# Shaping a minibinder against the strands of a SpoVG family protein

The binder covers a patch of strands and adjoining loops on its target, a SpoVG family protein. This surface mixes aromatic and aliphatic side chains with polar groups and positive charges.

Target sequence: MVVSEVNVTPVKPNNGLIAIASVVLDDSIYLNSIAVYTKLDGSYRLLYPTKQVGNKSVGYHYPINRLTSRLIEDAVFKKCSELFEGSSNDRHGKNTPDL

Starting binder, 72 residues: SPAREALIRRVLEKFIPKMKKKLGLGATAMEAQENSAEVLREIAKEEGVSYEELAKYELYFPNQFLNYIDAQ

The two are predicted to dock like this:
């Protein structure tokens, strides 16, 4: 499984949401609208898009095994670190050059 | 607003125990998302508010449950 064309678009922080992400799988499948949240420890979480169908919520697209989930997370979280941790550390009060 | 923040706090206080009972502490993020709407509809009825008011926070609540799991 190859994860490519990783894009992370920051949004105005809202209830833990900080960005929207997209990836390409195996040069063939585009997964968009992936929500990026912060965890309590300052690390990241992905929530995949859902739609309500009647009284149920149904996922549009999402990984169904840990290996695939981890591959997507690793790729997206690397971009998140470059975007959010490379510019400022005010989220945790850190301001050291050697992060 | 203060009234909205108080409502969301009360809903969250009911949401966490209900999700824990429904899914346990081993729930995945997708399982939390898939099951949140049903639980929020139940709480909306108990609180006397529309589900549509809570649906504005559709990812906030499952994310808070996942944070609760992480903290255990």
């Amino acid at each position: 499984m190859v994860v490519s064309e990783v894009n992370v678009t920051p949004v105005k922080p809202n209830n833990g949401l900080i960005a929207i992400a997209s990836v390409v799988l195996d040069d063939s499948i585009y997964l968009n609208s992936i929500a990026v949240y912060t965890k309590l420890d300052g690390s990241y979480r992905l929530l995949y898009p859902t739609k309500q169908v009647g009284n149920k919520s149904v996922g549009y697209h999402y990984p169904i095994n840990r290996l695939t989930s981890r591959l997507i997370e690793d790729a997206v979280f690397k971009k998140c670190s470059e975007l959010f941790e490379g510019s400022s550390n005010d989220r945790h009060g850190k301001n050291t050059p050697d992060l | 607003s203060p009234a909205r923040e108080a409502l969301i706090r009360r809903v969250l206080e009911k949401f966490i125990p209900k999700m824990k009972k429904k899914l346990g502490l081993g729930a995945t993020a997708m399982e939390a998302q898939e099951n949140s709407a049903e639980v929020l509809r139940e709480i909306a009825k108990e609180e006397g508010v529309s589900y549509e008011e809570l649906a504005k926070y559709e990812l906030y609540f499952p994310n808070q449950f996942l944070n609760y799991i992480d903290a255990q």

Nothing here has been tested at the bench: all structures and effects on binding are computed predictions.

Two binder helices make most of the contacts. On helix 2, Met30 lies against target Thr50, Gly59 and Tyr62, while Gln33 and Arg41 supply hydrogen bonds. On helix 3, Leu59 covers target Tyr37 and Leu47, while Asn63, Leu66, Asn67 and Asp70 gather around target Arg45. Each mutant is built from the current lead, the best design so far, and compared with it.

## The helices facing target Tyr37, Arg45 and Gln52

Following L59K+N63E, the complex is predicted to be much less stable. In the current lead, Leu59 and Asn63 both rest on target Tyr37, and Asn63 hydrogen-bonds to target Arg45. Glutamate might seem a natural partner for arginine, but lysine brings a charge to a hydrophobic contact. The mutant cannot be placed reliably on the target, so its new contacts are unknown.

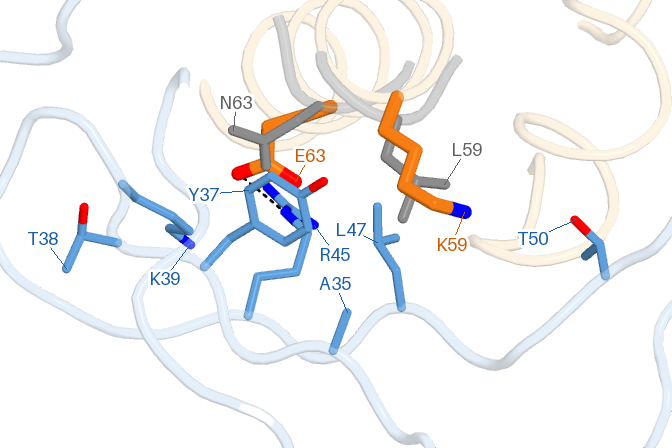
L59K+N63E, with old side chains in gray, new ones in orange, and target residues including Tyr37, Arg45 and Leu47 in blue. Only one of the repeated predictions is pictured each time, with dashes for its possible hydrogen bonds; only those that persist from model to model count as bonds in the text.

R41L+L66F is a large predicted loss for binding. Binder Arg41 hydrogen-bonds to target Gln52 and leans on target Asn55, and a leucine side chain cannot make that bond. Phenylalanine also needs more room than binder Leu66 occupies beside target Arg45. With no dependable model of this complex, either explanation is an inference.

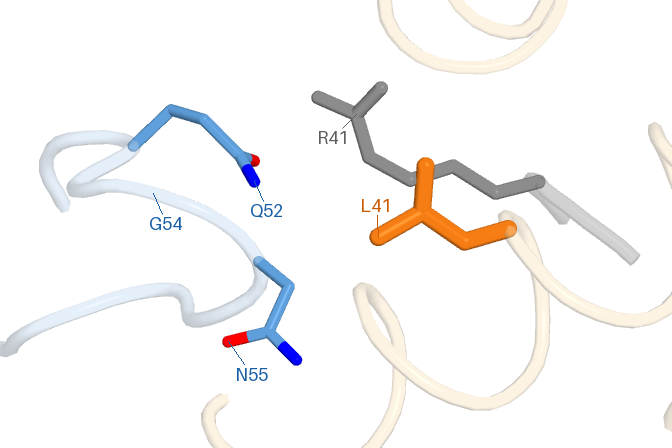
R41L beside target Gln52, Gly54 and Asn55.

The M30I+R41K+L59F mutant is set against the current lead, and its computed binding is far inferior. Each mutation keeps the chemical class but alters the shape: isoleucine branches where methionine is slender, lysine lacks arginine's broad hydrogen-bonding tip, and phenylalanine is bulkier than leucine. Shape may therefore matter, although the new arrangement is unresolved.

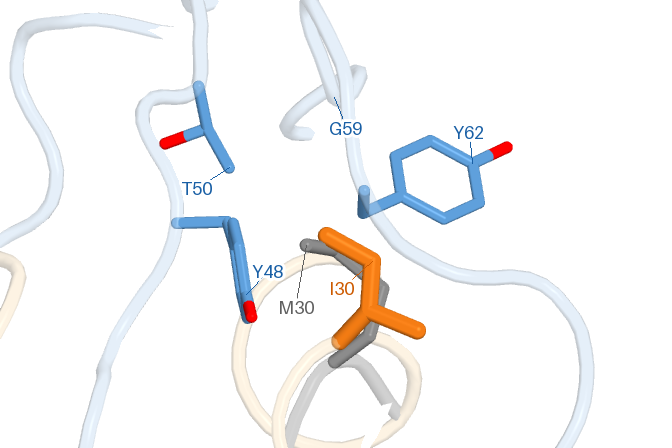
M30I beside target Thr50, Gly59 and Tyr62.

Versus the current lead, Y57F+L66F+N67D is predicted to be much the weaker binder. Binder Tyr57 only grazes target Asn15, whereas Leu66 and Asn67 both hydrogen-bond to target Arg45, the former through its backbone. Asn67 also touches target Leu40, where aspartate's charge could be unwelcome. No trustworthy structure emerges to separate these effects.

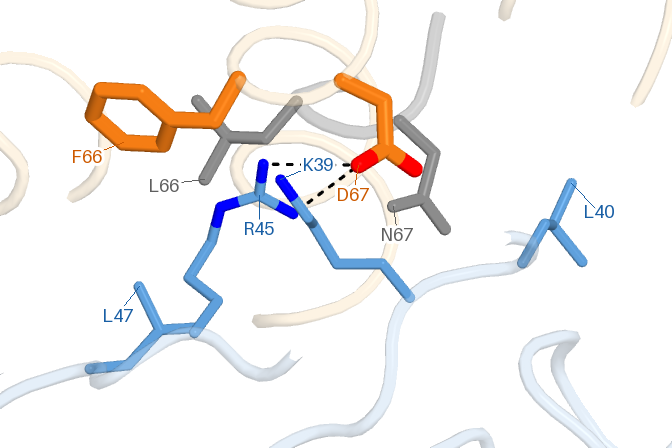
L66F+N67D beside target Lys39, Leu40 and Arg45.

When E34D+L59D+N63T is introduced into the current lead, predicted binding declines sharply, and the binder's position becomes uncertain. Binder Glu34 starts with only marginal contacts. Likelier causes are aspartate facing the hydrophobic surfaces of target Tyr37 and Leu47, and threonine falling short of target Arg45.

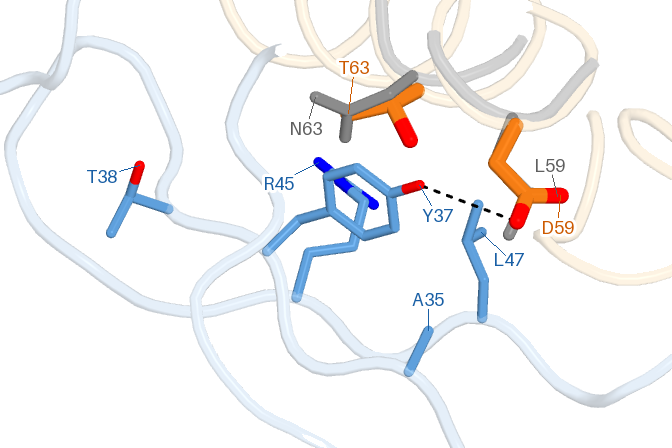
L59D+N63T beside target Tyr37, Arg45 and Leu47.

Following Q33L+R41P+L59I, the modelled complex is far less stable, with no well-defined geometry. Binder Gln33 lies across target Leu47 and Thr50 and hydrogen-bonds to the backbone of target Tyr48, a bond leucine cannot supply. Proline likewise cannot replace the bond from binder Arg41 to target Gln52, and it tends to disrupt helices.

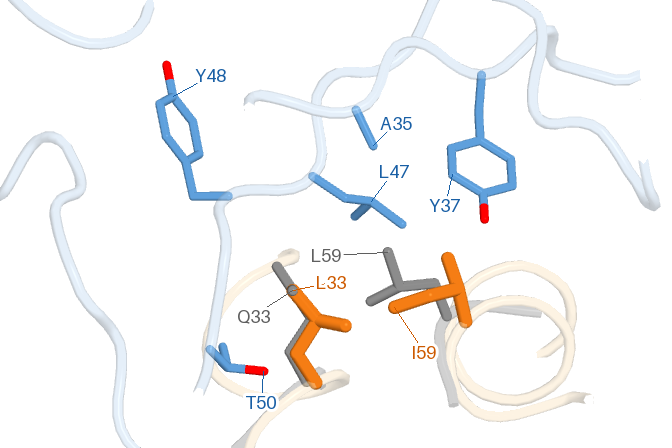
Q33L+L59I beside target Tyr37, Leu47, Tyr48 and Thr50.

L59I+N63V is expected to be a heavy loss for binding. Valine has no polar side chain to take over the bond from binder Asn63 to target Arg45. Both new residues also branch next to the backbone, which helices generally disfavor. How they would meet target Tyr37 remains unclear.

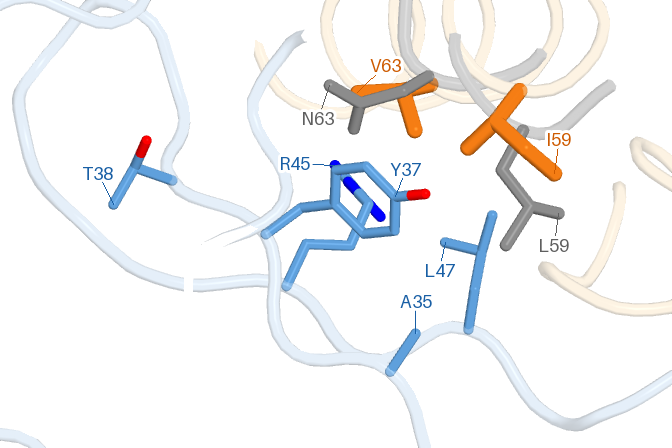
L59I+N63V beside target Tyr37, Arg45 and Leu47.

## Around target Asn15 and Ser57

Set against the current lead, G26E+Y57F shows superior predicted binding. Binder Phe57 settles against target Asn15, which tyrosine only brushed, while binder Tyr51 loses its packing with target Gln52. Position 26, in a binder loop, has no lasting target contact before or after. The closer ring may help, but neither mutation is tested alone. Both are carried forward in the new lead.

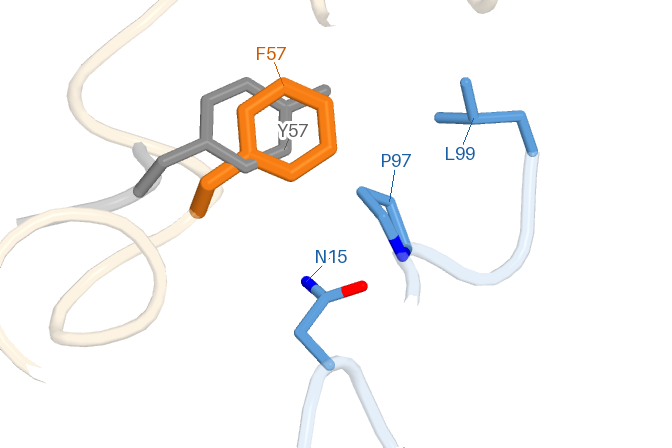
Y57F beside target Asn15, Pro97 and Leu99.

Versus the current lead, S1A+Q64R+N67H is expected to bind far more weakly. The backbone of binder Ser1 hydrogen-bonds to that of target Leu99, which alanine could also do, and binder Gln64 has no regular partner. Histidine may fit poorly where binder Asn67 meets target Leu40 and Arg45, but the model is too uncertain to show this.

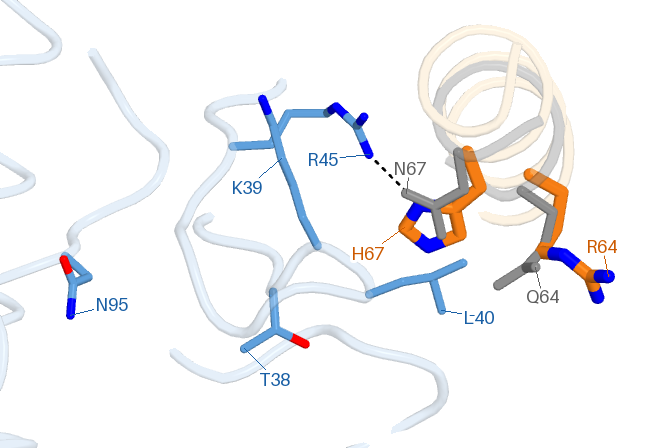
Q64R+N67H beside target Lys39, Leu40 and Arg45.

When E34M+L66F enters the current lead, computed binding falls steeply. Binder Glu34 bonds to target Ser57 backbone to backbone, so methionine need not remove that link directly. L66F again puts a bulky ring in place of the leucine against target Arg45. It is a recurring suspect, though never isolated, and no reliable placement is found.

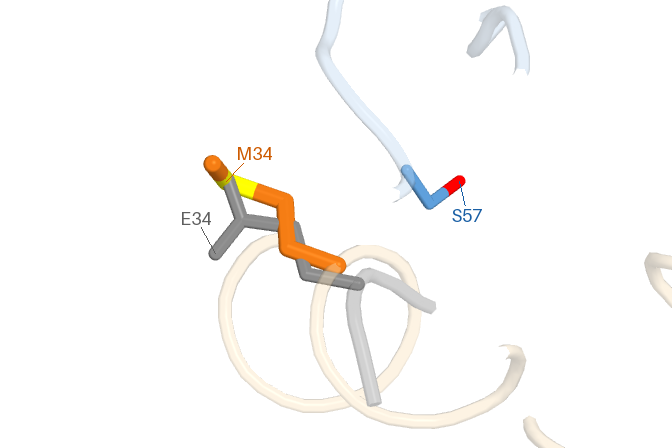
E34M beside target Ser57.

Following Q33H+A37Y+Q64Y, the complex is computed to be much less stable. Binder Ala37 sits just within reach of target Gln52, Asn55 and Ser57, where tyrosine may be too large. Histidine may also miss the bond from binder Gln33 to the target Tyr48 backbone. Both ideas rest on the old contacts, since the new ones are undetermined.

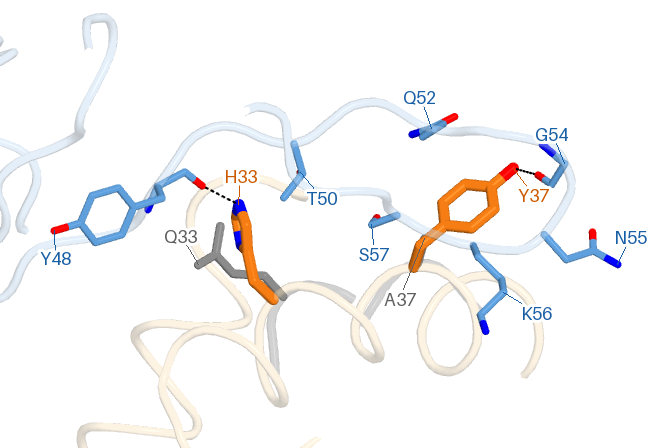
Q33H+A37Y beside target Tyr48, Thr50, Gln52 and Ser57.

F57A+L59F is a predicted loss for binding. Binder Ala57 no longer reaches target Asn15, while Phe59 keeps target Tyr37 and Leu47 and adds Ala35. Elsewhere, binder Arg41 gains contact with target Asn55, but binder Glu34 loses its backbone bond to target Ser57. Added contact at one site does not guarantee a better interface overall.

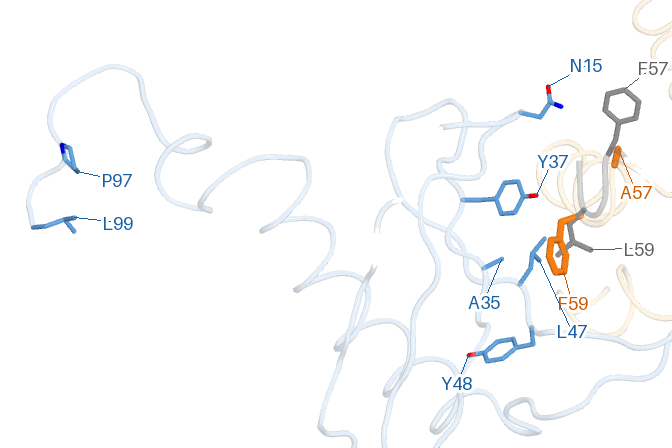
F57A+L59F beside target Asn15, Ala35, Tyr37 and Leu47.

## From target Leu47 to Tyr62

The L12E+K21A+P62V mutant is set against the current lead, and its predicted binding is far superior. The contacts explain little: binder positions 12 and 21, on helix 1, have no persistent target contact, and Val62 gains only a light touch on target Leu47. Replacing proline may steady helix 3 by restoring a backbone hydrogen-bond donor, but the helix 1 mutations could contribute too. All three pass into the new lead.

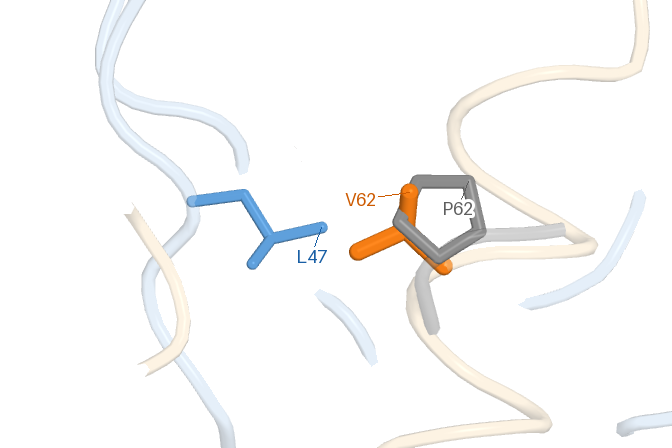
P62V beside target Leu47.

Versus the current lead, E5K+M30F+L66V is modelled as a much weaker binder. Binder Phe30 keeps target Tyr62 but loses Thr50 and Gly59, suggesting that a rigid ring cannot follow this surface as methionine does. Binder Val66 still meets target Arg45, and position 5 stays out of the interface. Binder Tyr51 gains packing with target Gln52, and binder Glu58 bonds to target Ser57. However, binder Glu34 loses its backbone bond, and binder Asp70 its salt bridge to target Lys39.

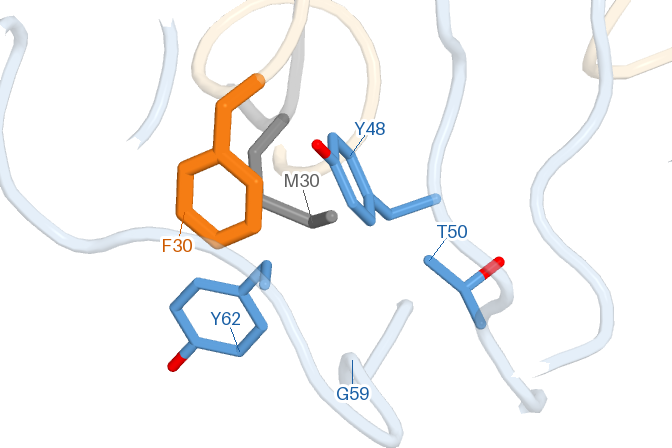
M30F beside target Thr50, Gly59 and Tyr62.

When S1P+M30A+L59F is introduced, predicted binding declines. Binder Ala30 gives up all of methionine's contacts, presumably because it is too short, and position 1 has none to lose. Binder Phe59 again adds target Ala35, while target Ser57 trades its backbone bond with binder Glu34 for a hydrogen bond with binder Glu58.

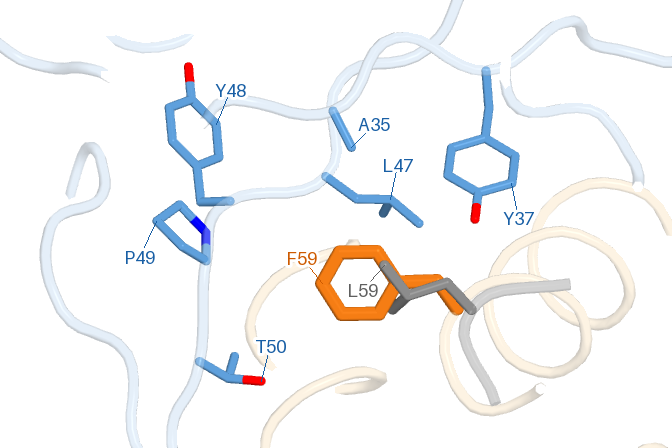
L59F beside target Ala35, Tyr37 and Leu47.

Following E34L+V62I+L66H, the complex is expected to be far less stable. Binder Ile62 sits more fully against target Leu47, and His66 still contacts target Arg45. However, binder Leu34 merely skims target Ser57, Val58 and Gly59, without the backbone bond. Binder Met30 loses target Thr50 and Gly59, and binder Asp70 loses target Lys39, suggesting a disturbance that spreads along both helices.

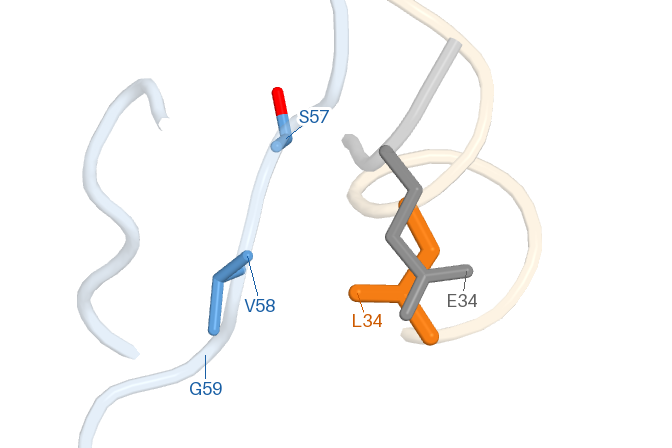
E34L beside target Ser57, Val58 and Gly59.

## The aromatic and polar residues of helix 3

I43T+F57Y+F61Y is a predicted gain for binding. Binder position 57 returns to tyrosine and stays against target Asn15, so either ring can make this contact. Binder positions 43 and 61 engage no target residue consistently, before or after, leaving the gain unexplained by contacts. This mutant becomes the current lead.

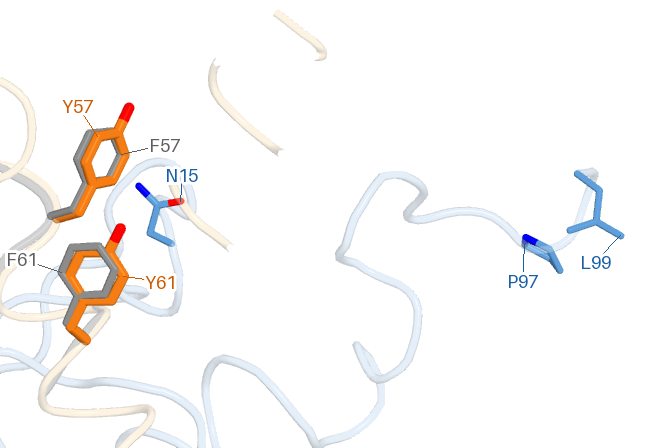
F57Y+F61Y with target Asn15, Pro97 and Leu99.

Set against the current lead, Y51F+L66I+N67K is far inferior in computed binding. Phenylalanine lacks the hydroxyl that lets binder Tyr51 bond to target Gln52. Lysine puts a positive charge where binder Asn67 bonds to target Arg45, and isoleucine reshapes the neighboring contact. Repulsion is plausible, though the mutant's own placement is uncertain.

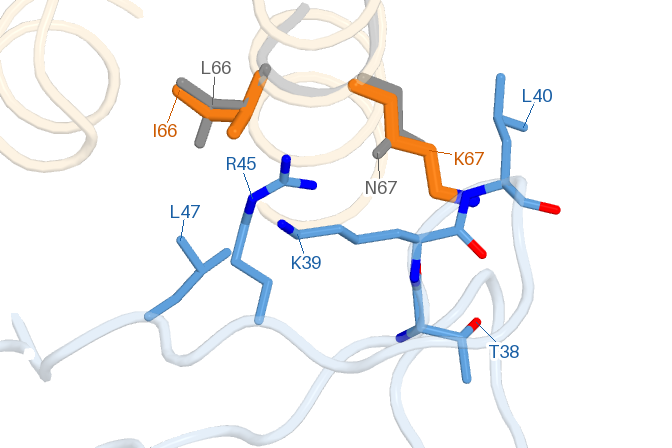
L66I+N67K, laid onto the earlier design's pose, beside target Lys39, Leu40 and Arg45.

Versus the current lead, Q33S+N67M+D70Y is predicted to be the weaker binder by far. Tyrosine cannot form the salt bridges from binder Asp70 to target Lys39 and Arg45, and methionine lacks the amide of binder Asn67. Serine is probably too short to reach the target Tyr48 backbone. No credible bound structure is available to check these inferences.

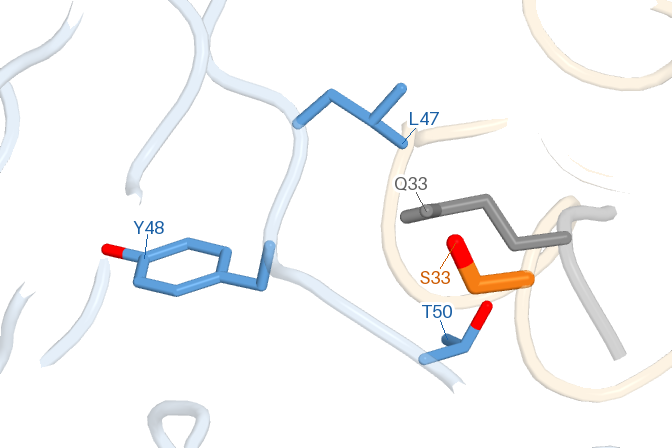
Q33S beside target Leu47, Tyr48 and Thr50.

## The whole interface

The best design overall carries L12E+K21A+G26E+I43T+F61Y+P62V, with position 57 back at its original tyrosine. It is predicted to bind far better than the starting binder, and its interface is modelled with confidence.

Final binder: SPAREALIRRVEEKFIPKMKAKLGLEATAMEAQENSAEVLRETAKEEGVSYEELAKYELYYVNQFLNYIDAQ

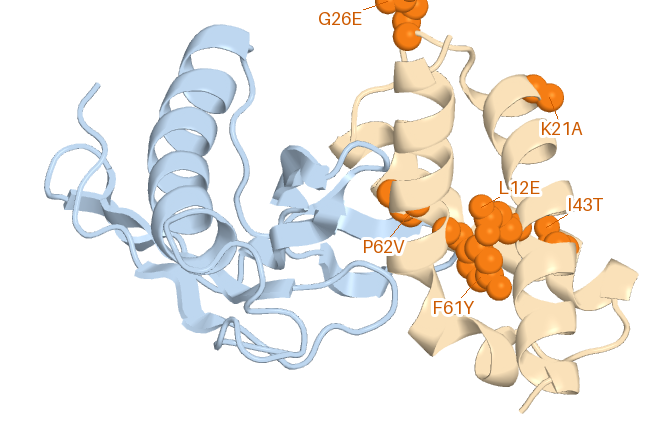
The whole final complex, with the target in pale blue, the binder in pale orange, and side chains that differ from the start as orange spheres.

The predictions favor keeping the central contacts, although mutations always come in groups here, so each preference is an inference. On binder helix 2, they favor flexible Met30 against target Thr50, Gly59 and Tyr62, and the long amide of Gln33 at the target Tyr48 backbone. Binder Glu34 keeps a backbone link to target Ser57, while binder Arg41 hydrogen-bonds to target Gln52, with the small binder Ala37 alongside. In the final model, target Lys56 also pairs with binder Asn35 and Glu38 and lies near the like charge of binder Lys22, all untested positions.

On binder helix 3, they favor Tyr51 for bonding to target Gln52, an aromatic ring at 57 beside target Asn15, and Leu59 over target Tyr37 and Leu47. Around target Arg45, the preferred binder residues are neutral amides at 63 and 67, leucine at 66, and acidic Asp70, which also reaches target Lys39.

The predictions disfavor mutants that put charges at binder positions 59, 63 or 67, remove hydrogen-bonding groups from the interface, or reshape Met30, Leu59 or Leu66, even conservatively. Every predicted gain comes from mutating positions with little or no previous target contact, and the largest includes replacing a proline within a contacting helix.